The target is a putative phosphoglycerate mutase from Actinomycetes.

Target sequence: MGTLILVRHAQAEDHETSDPALSDEGRRQAALLGSRLTNSSASAILHGSRRRARQTAEVVAELLHVPLQQTTLLEDRTPFPSLERWDDYPPHRWGFLKGTPEAERDINGEALAEAWRELTARSRDSTLIAVTHAFVVGSFVSHALDAPSDAWMKLPIANTSITELQYSSGEWSAMTVNDTHHLDSL

Starting nanobody, numbered sequentially along the chain: QLQLVESGGGLVQAGGSLRLSCTASGFGYIMGWFRQGPGKEREFVASIEWFSGSTYYADSVKGRFTISRDNAKNTLYLQMNSLKSEDTAVYYCATRLGRGGTVLRPESYDYWGKGTRVTVSS

Structure prediction before any mutation:
């Protein structure tokens, strides 16, 4: 049995910079997240390159005493339709899609699909924590559930939320999606 | 092109309550409420991350105003309680399609409604 614990990074500062650090509130969120994960039995924490993801992972790793590993599998990506696939999305979502930064656009979700396949191959018999971004989490849940290509847009994913996916008997199950119980004291 | 339509403005006595609505043909990553009083610049009131529901408030309205959304109806709300005369303004709904930048500045928002007038009488 394998477990993949998906985490959206903690709150970043509201700055005009392209890669802001965690806010003071974000650091409080990350500490509460780490305390909640102390019993996860995770073998490693993976994270993407953005400061907000790295700093969240660093706070959690300090509390759990497990290795950190940066990976391109967890970069901030957003599924984005090729010209012929816009009709996979309802028209009221097209404004949001058009505003997606070009560097984050994953044409037809192909990079996210590859990341899902590689990440799940590593987590089939172990527990991994993956600190990443809202639409990456939503895409991975969509893959676990064999959901339609626009399903990631229907998954609210909050800062430091926990989404737990488990592998058993040849298939993935979503045990928890977008759980923020550790933030109830805030 | 996105269309944002505010409603629910009107005349209300100080201490009263009012609920604004903003209906849209679609929303971006951030939805926000701004207001512009007579002779003043447009100022931030509140914002919400559309999908996650995370909220931010201007200090002047914290504890009195509540931003919320109904994803199924593509509708943004602003519940305004304990209204004061200084809350008199035209209230605007706005959306920012992409991520990045500050939620506090009007220039970070891509589409705007035409506004709804709120008048708080003493």
């Amino acid at each position: 049995m394998g477990t993949l614990i998906l985490v959206r990074h903690a709150q970043a500062e509201d700055h005009e910079t392209s890669d802001p650090a965690l806010s003071d509130e974000g650091r409080r969120q990350a500490a509460l997240l780490g305390s909640r994960l102390t019993n996860s039995s995770a073998s490693a924490i993976l994270h993407g390159s953005r400061r907000r993801a790295r700093q969240t992972a660093e706070v959690v790793a300090e509390l759990l005493h497990v290795p950190l590993q940066q990976t391109t599998l967890l970069e901030d990506r957003t599924p984005f339709p090729s010209l012929e696939r816009w009709d996979d999305y309802p028209p009221h979502r097209w404004g949001f899609l058009k505003g997606t930064p070009e560097a984050e656009r994953d044409i037809n979700g192909e990079a996210l699909a590859e990341a899902w396949r590689e990440l799940t191959a590593r987590s089939r018999d172990s527990t991994l924590i993956a600190v990443t971004h809202a639409f990456v989490v939503g895409s991975f849940v969509s893959h676990a559930l064999d959901a339609p290509s626009d399903a990631w847009m229907k998954l609210p994913i909050a800062n430091t939320s926990i989404t737990e996916l488990q592998y058993s008997s040849g298939e993935w199950s979503a045990m928890t999606v977008n759980d923020t119980h550790h933030l109830d004291s805030l | 092109q996105l269309q944002l339509v505010e409603s629910g403005g009107g005349l209300v006595q100080a201490g009263g309550s009012l609920r604004l609505s903003c209906t849209a043909s679609g929303f971006g990553y951030i939805m926000g409420w701004f207001r512009q009083g007579p002779g003043k610049e447009r100022e931030f009131v509140a914002s919400i991350e559309w999908f996650s529901g995370s909220t931010y408030y201007a200090d002047s309205v914290k504890g009195r105003f509540t931003i919320s959304r109904d994803n199924a109806k593509n509708t943004l709300y602003l519940q305004m309680n304990s209204l004061k005369s200084e809350d008199t303004a035209v209230y605007y709904c706005a959306t920012r399609l992409g991520r990045g930048g500050t939620v506090l500045r009007p220039e970070s928002y891509d589409y705007w409604g035409k506004g709804t007038r709120v008048t708080v009488s003493s």

The structures and binding effects described here are all computed predictions, and experiments might show something different.

The first variant changes T to N at position 102 of the starting nanobody, where the threonine hydrogen-bonds to target D14. The mutation is predicted to diminish binding, so the template, meaning the best design so far, stays as it is. The variant cannot be placed reliably on the target. Asparagine also forms hydrogen bonds, but its different reach may suit D14 less well.

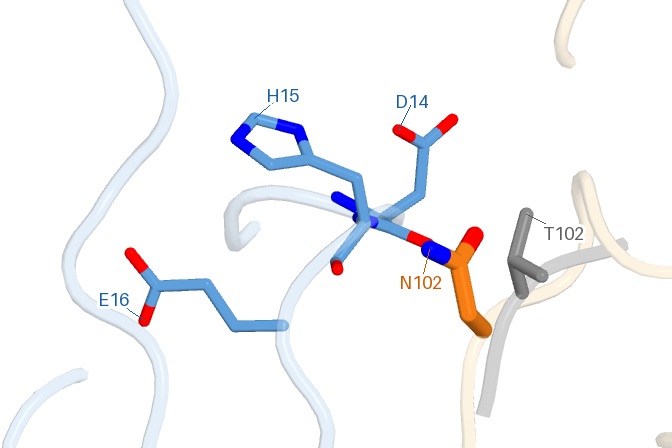
T to N at position 102 near target D14, H15 and E16, with the old side chain gray, the new one orange and target residues blue. Only one of the repeated predictions is pictured each time, with dashes for its possible hydrogen bonds; only those that persist from model to model count as bonds in the text.

The next variant pairs F to N at position 27 with E to W at position 49. In the template, F27 grazes target F96 and E49 forms a salt bridge with target R8. The result is a predicted loss, with no dependable bound structure. Trading a charge partner for a bulky neutral ring is a plausible cause, though the mutations are not tested separately.

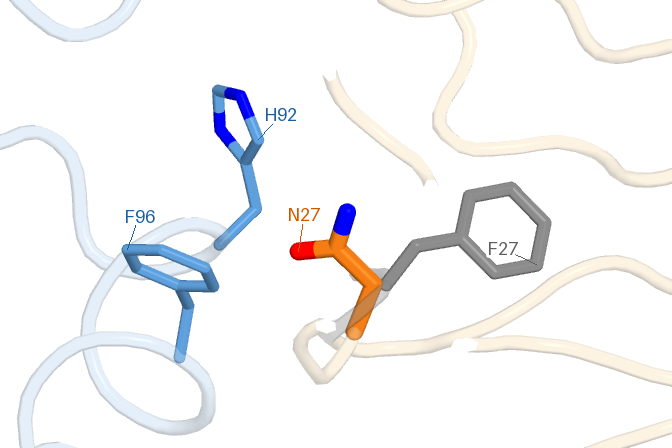
F to N at position 27, with target H92 and F96.

S to L at position 54 comes with L to A at position 97. Binder S54 lightly contacts target N159, while L97 rests against G95 and G99 in a target helix. Together the mutations are predicted to diminish binding, and the binder's placement becomes uncertain. Alanine may be too short to cover the helix, or leucine may fit poorly beside the polar N159.

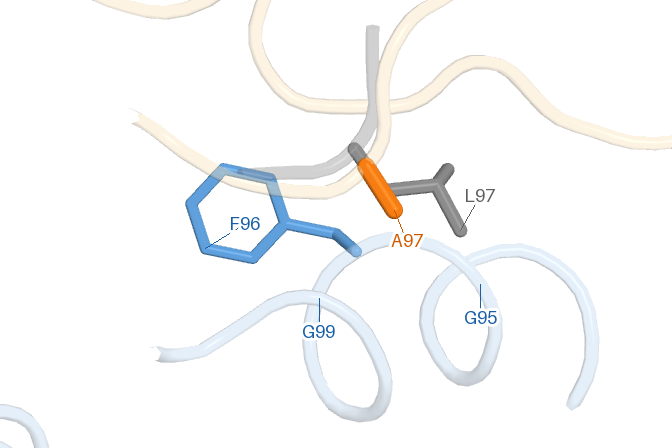
L to A at position 97, with target G95, F96 and G99.

G to R at position 101 adds a long, charged side chain where the binder skims target D14, H15 and E16. Predicted binding is essentially unchanged, and the template keeps its glycine. The arginine only brushes D14, although binder V103 gains packing against that residue and binder L104 a backbone hydrogen bond to it. No new salt bridge forms, which may be why the charge brings no benefit near these acidic residues.

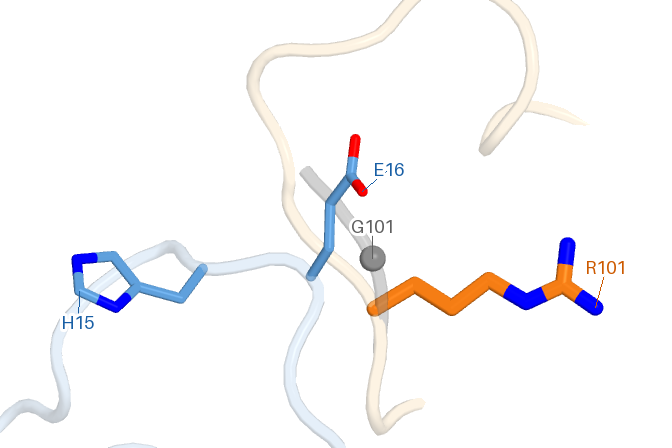
G to R at position 101, with target H15 and E16.

R to K at position 99 alters a residue that forms salt bridges with target D76 and E104 and leans on target F135. This mutation is predicted to boost binding greatly, and the variant becomes the template. Lysine keeps the same partners, while binder F51 leaves target F96 for target K154, L155 and P156. The slimmer side chain may fit between the acids more easily, though its own contacts do not explain so large an effect.

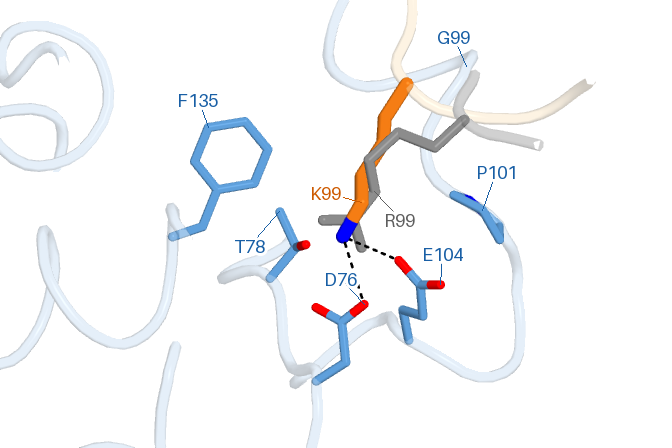
R to K at position 99, with target residues including D76, E104 and F135.

On the template carrying K99, T to N at position 102 is combined with V to H at position 103. Both original residues hydrogen-bond to target D14, the valine through its backbone while also lying against it. A large predicted loss follows, and no trustworthy pose emerges. Disturbing the hold on D14 is a likely reason, but the histidine's share is unclear because the asparagine was tried alone only on the earlier template.

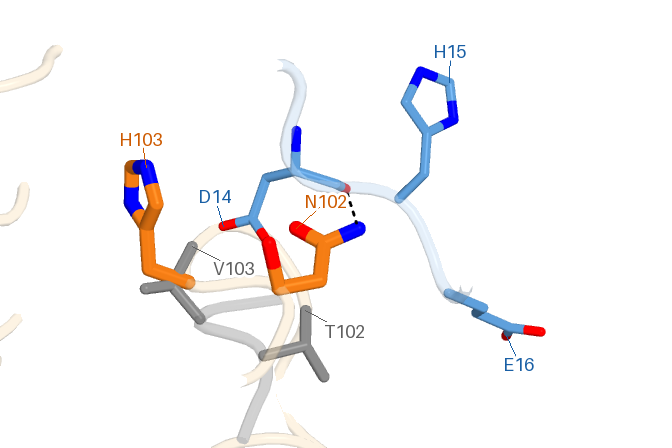
T to N at position 102 and V to H at position 103, with target D14, H15 and E16.

T to I at position 55 replaces a residue that makes a backbone hydrogen bond to target Q11. It is predicted to diminish binding sharply. Isoleucine finds no lasting target contact, and binder F51 slips from target K154, L155 and P156 back to F96. A side chain can influence a backbone bond, and threonine may help hold this loop in the shape that reaches Q11.

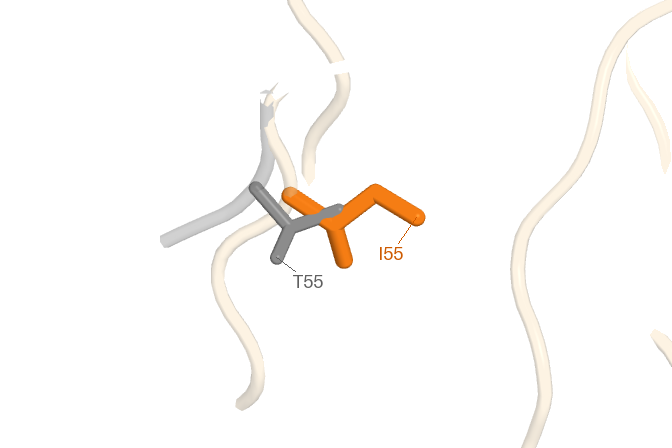
T to I at position 55, with no target residue near enough to draw.

E to Y at position 49 changes the binder's salt-bridge partner for target R8. The predicted loss is large, and the complex has no reliable arrangement. Tyrosine, like the tryptophan tried earlier, is bulky and uncharged, which suggests that this site needs a negative charge, has little room for a ring, or both.

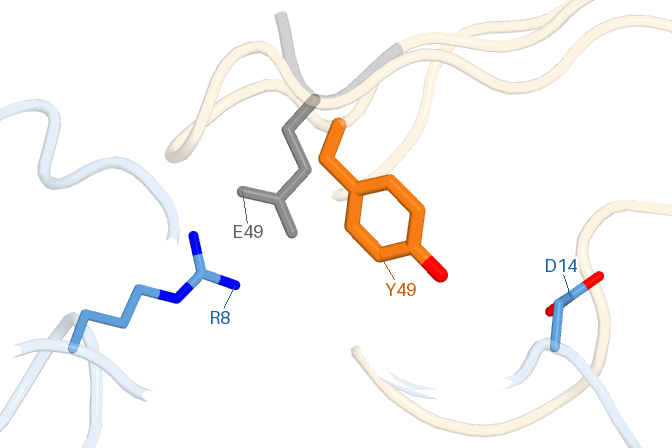
E to Y at position 49, with target R8 and D14.

F to Y at position 51 adds a hydroxyl to the ring lying against target K154, L155 and P156. This brings a large predicted loss. The tyrosine hydrogen-bonds to target R93 and sits against F96 and M153. Meanwhile binder S54 loses its hydrogen bond to target N159, and binder T55 and Y56 lose contacts with target Q11. The extended ring seems to pull the loop away from its other partners, so a new hydrogen bond can cost more than it earns.

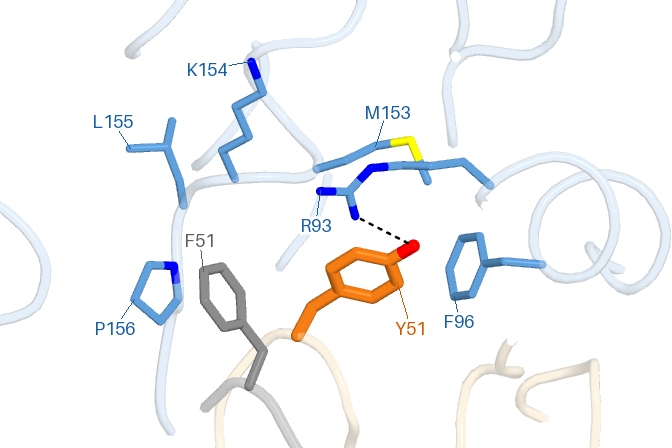
F to Y at position 51, with target R93, F96 and M153 through P156.

L to N at position 97 puts a polar residue where leucine covers target G95. The mutation is predicted to diminish binding severely. Asparagine still meets G95, but binder F51 shifts toward target F96 and F135, and binder T55 loses its bond to target Q11. Glycine leaves a flat patch on a helix, which a sizeable nonpolar side chain probably covers better than an amide does.

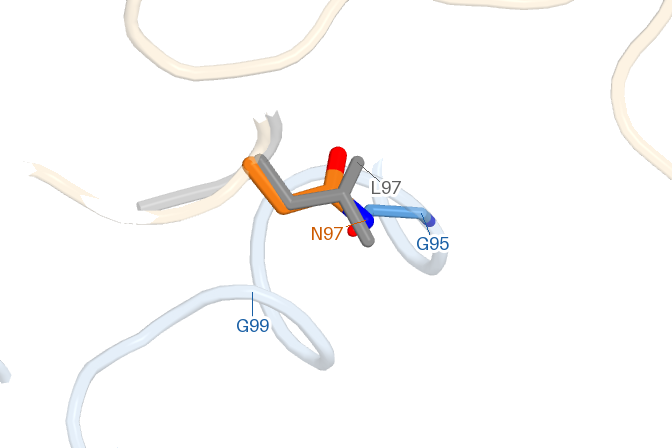
L to N at position 97 near target G95 and G99, with the old binder overlaid on the new pose.

Another variant joins Y to F at position 29 with G to L at position 98. Binder Y29 nestles against target F96 and F135, and binder G98 just reaches target G95, F96 and G99. The pair gives a large predicted loss. The phenylalanine keeps the aromatic partners and adds target G99 and T100, and the leucine also meets G99. Binder F51 trades target K154 and P156 for F96 and M153, while binder S52 leaves target A158 and hydrogen-bonds to R8. Added bulk, lost backbone flexibility or the missing hydroxyl could each be responsible.

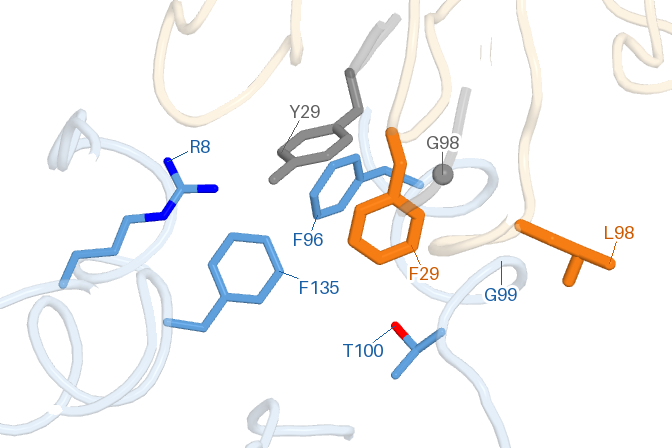
Y to F at position 29 and G to L at position 98, with target R8, F96, G99, T100 and F135.

K to N at position 99 replaces the lysine that pairs with target D76 and E104 and touches F135. Here the predicted loss is steep, and the binder's position is left unresolved. Asparagine is short and neutral, so it presumably cannot serve the acidic pair as lysine and arginine do.

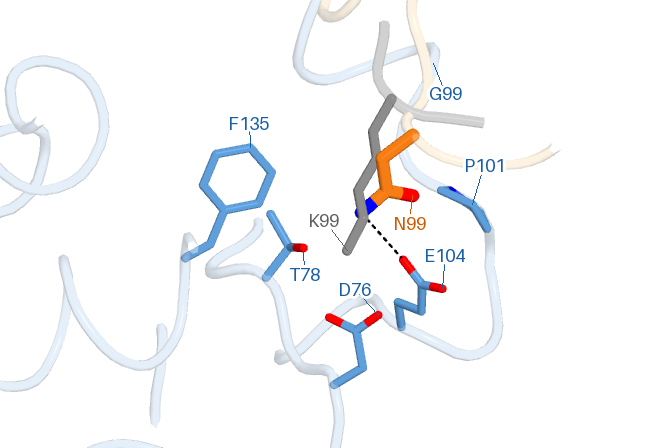
K to N at position 99, with target residues including D76, E104 and F135.

G to P at position 100 affects a binder residue whose backbone hydrogen-bonds to the backbone of target G99. Proline is predicted to diminish binding. It makes no stable target contact, binder Y56 loses hydrogen bonds to target E13 and D14, and binder K62 approaches the similarly charged target R28. Proline lacks a backbone NH and restricts loop shape, and either feature could break the link to G99.

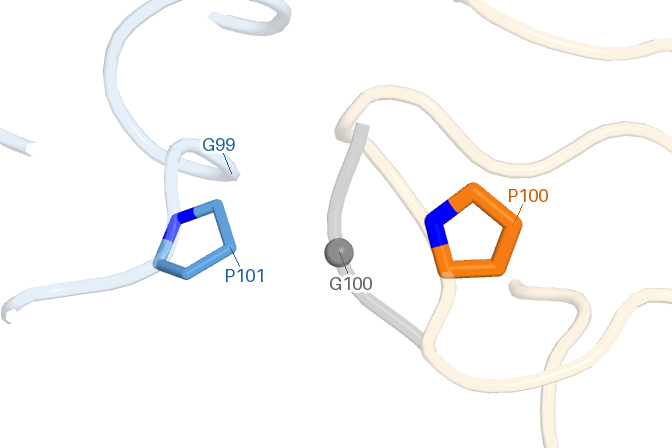
G to P at position 100, with target G99 and P101.

S to M at position 54 exchanges a serine that, in this template, hydrogen-bonds to target N159. The outcome is a predicted loss. Methionine lies against target A158 and N159 without that bond, and binder F51 moves from target K154, L155 and P156 to F96 and M153. A small polar residue appears to suit this spot, consistent with the earlier variant containing leucine here.

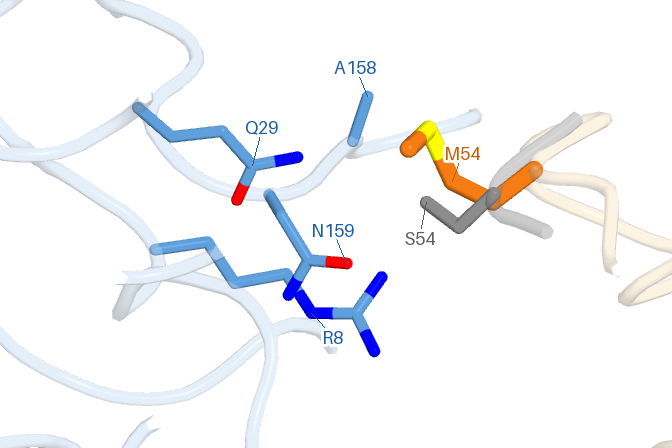
S to M at position 54, with target R8, Q29, A158 and N159.

F to S at position 51 removes the ring that contacts target K154, L155 and P156. The mutation is predicted to boost binding and joins K99 in the template. Serine makes only faint contact with L155 and P156, so the contacts do not explain the gain. One possibility is that a large, rigid ring is awkward to accommodate here, which would also fit the tyrosine result.

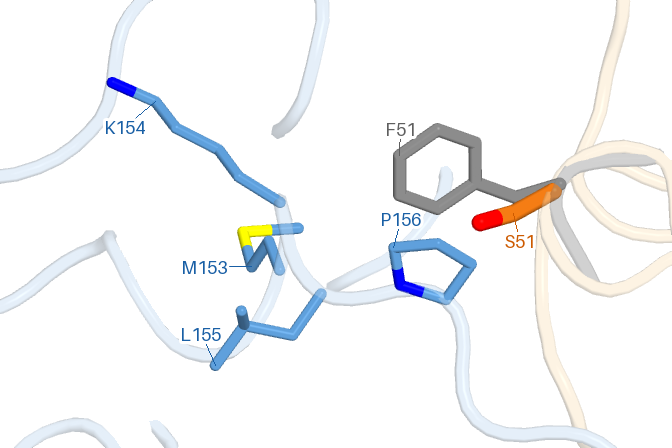
F to S at position 51, with target M153, K154, L155 and P156.

S to M at position 51 is then paired with S to A at position 52. Binder S51 grazes target L155 and P156, and binder S52 rests on target A158. There is a predicted gain, and both mutations enter the template. Methionine settles against P156, while alanine lightly contacts target R8 and P156 through A158. Binder S54 gains a hydrogen bond to target Q11, binder Y56 shifts its hydrogen bonding from target E13 and D14 to the A12 backbone, and binder R105 adds packing against target E16. A flexible side chain may reach P156 without straining the loop, but neither mutation can be credited alone.

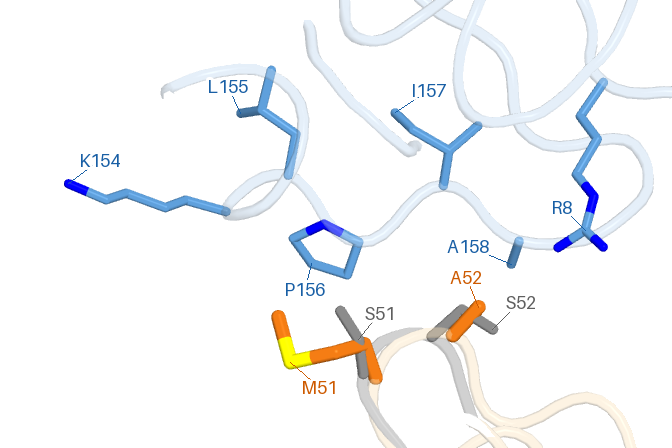
S to M at position 51 and S to A at position 52, with target R8 and K154 through A158.

Y to L at position 56 replaces a tyrosine that lies across target Q11 and D14 and hydrogen-bonds to the A12 backbone. This is predicted to diminish binding greatly. Leucine scarcely reaches D14, and binder S54 loses its bond to Q11. This polar target loop probably favors tyrosine's broad ring and hydroxyl, neither of which leucine supplies.

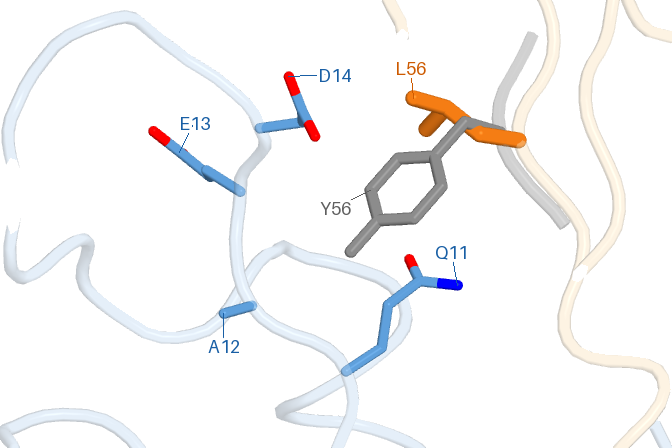
Y to L at position 56, with target Q11, A12, E13 and D14.

G to R at position 98 is tried with L to N at position 104. Binder G98 skims target G95, F96 and G99, and binder L104 brushes target D14. The variant shows a large predicted loss and is set aside. Arginine finds no steady partner, asparagine stays at the edge of D14, and the binder shifts on the target. Its F27 presses against target F96, its M51 leaves target P156 for F96 and F135, and its S54 and T55 lose their bonds to target Q11. Position 98 may need glycine's small size or flexibility, although neither replacement there is tested alone.

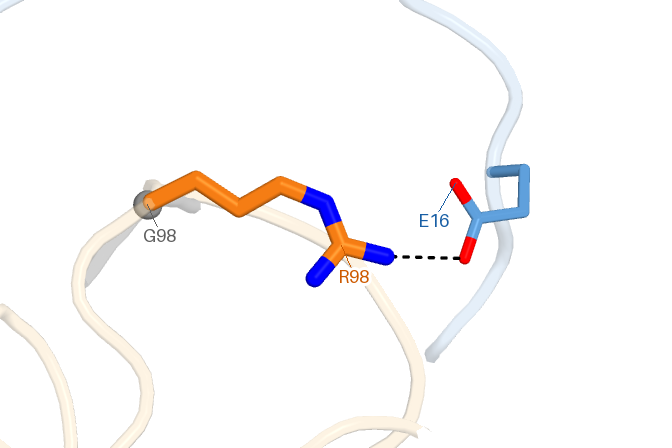
G to R at position 98 near target E16, with the old binder overlaid on the new pose.

The best design overall carries F to M at position 51, S to A at position 52 and R to K at position 99. It shows a large predicted gain over the starting nanobody, and its interface is modelled with confidence.

Final sequence: QLQLVESGGGLVQAGGSLRLSCTASGFGYIMGWFRQGPGKEREFVASIEWMAGSTYYADSVKGRFTISRDNAKNTLYLQMNSLKSEDTAVYYCATRLGKGGTVLRPESYDYWGKGTRVTVSS

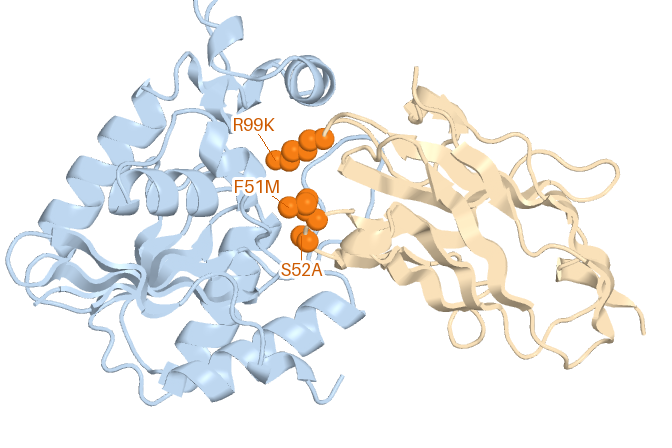
The final complex, with the target pale blue, the binder pale orange and the side chains that differ from the start as orange spheres.

The predictions favor a binder that matches this target's charges: E49 opposite target R8, R105 opposite target E16, and a positive residue at position 99, lysine in preference to arginine, between target D76 and E104. Polar contacts hold the target's loops. Binder S54 bonds to target Q11 and N159, T55 to Q11, Y56 to the A12 backbone, and T102 and the V103 backbone to D14. For packing, binder Y29 meets target F96 and F135, and a nonpolar L97 covers target G95. Near target P156, binder position 51 does better without an aromatic ring, and best among those tried as methionine alongside alanine at position 52.

The predictions disfavor neutral replacements at binder positions 49 and 99, larger nonpolar residues at 54 and 55, leucine at 56, and asparagine at 97 or 102. They also favor keeping glycine at position 100, where the backbone bonds to target G99, and less certainly at position 98. An added contact is a poor trade when it draws the binder loop spanning positions 51 to 56 away from target Q11, P156 and N159.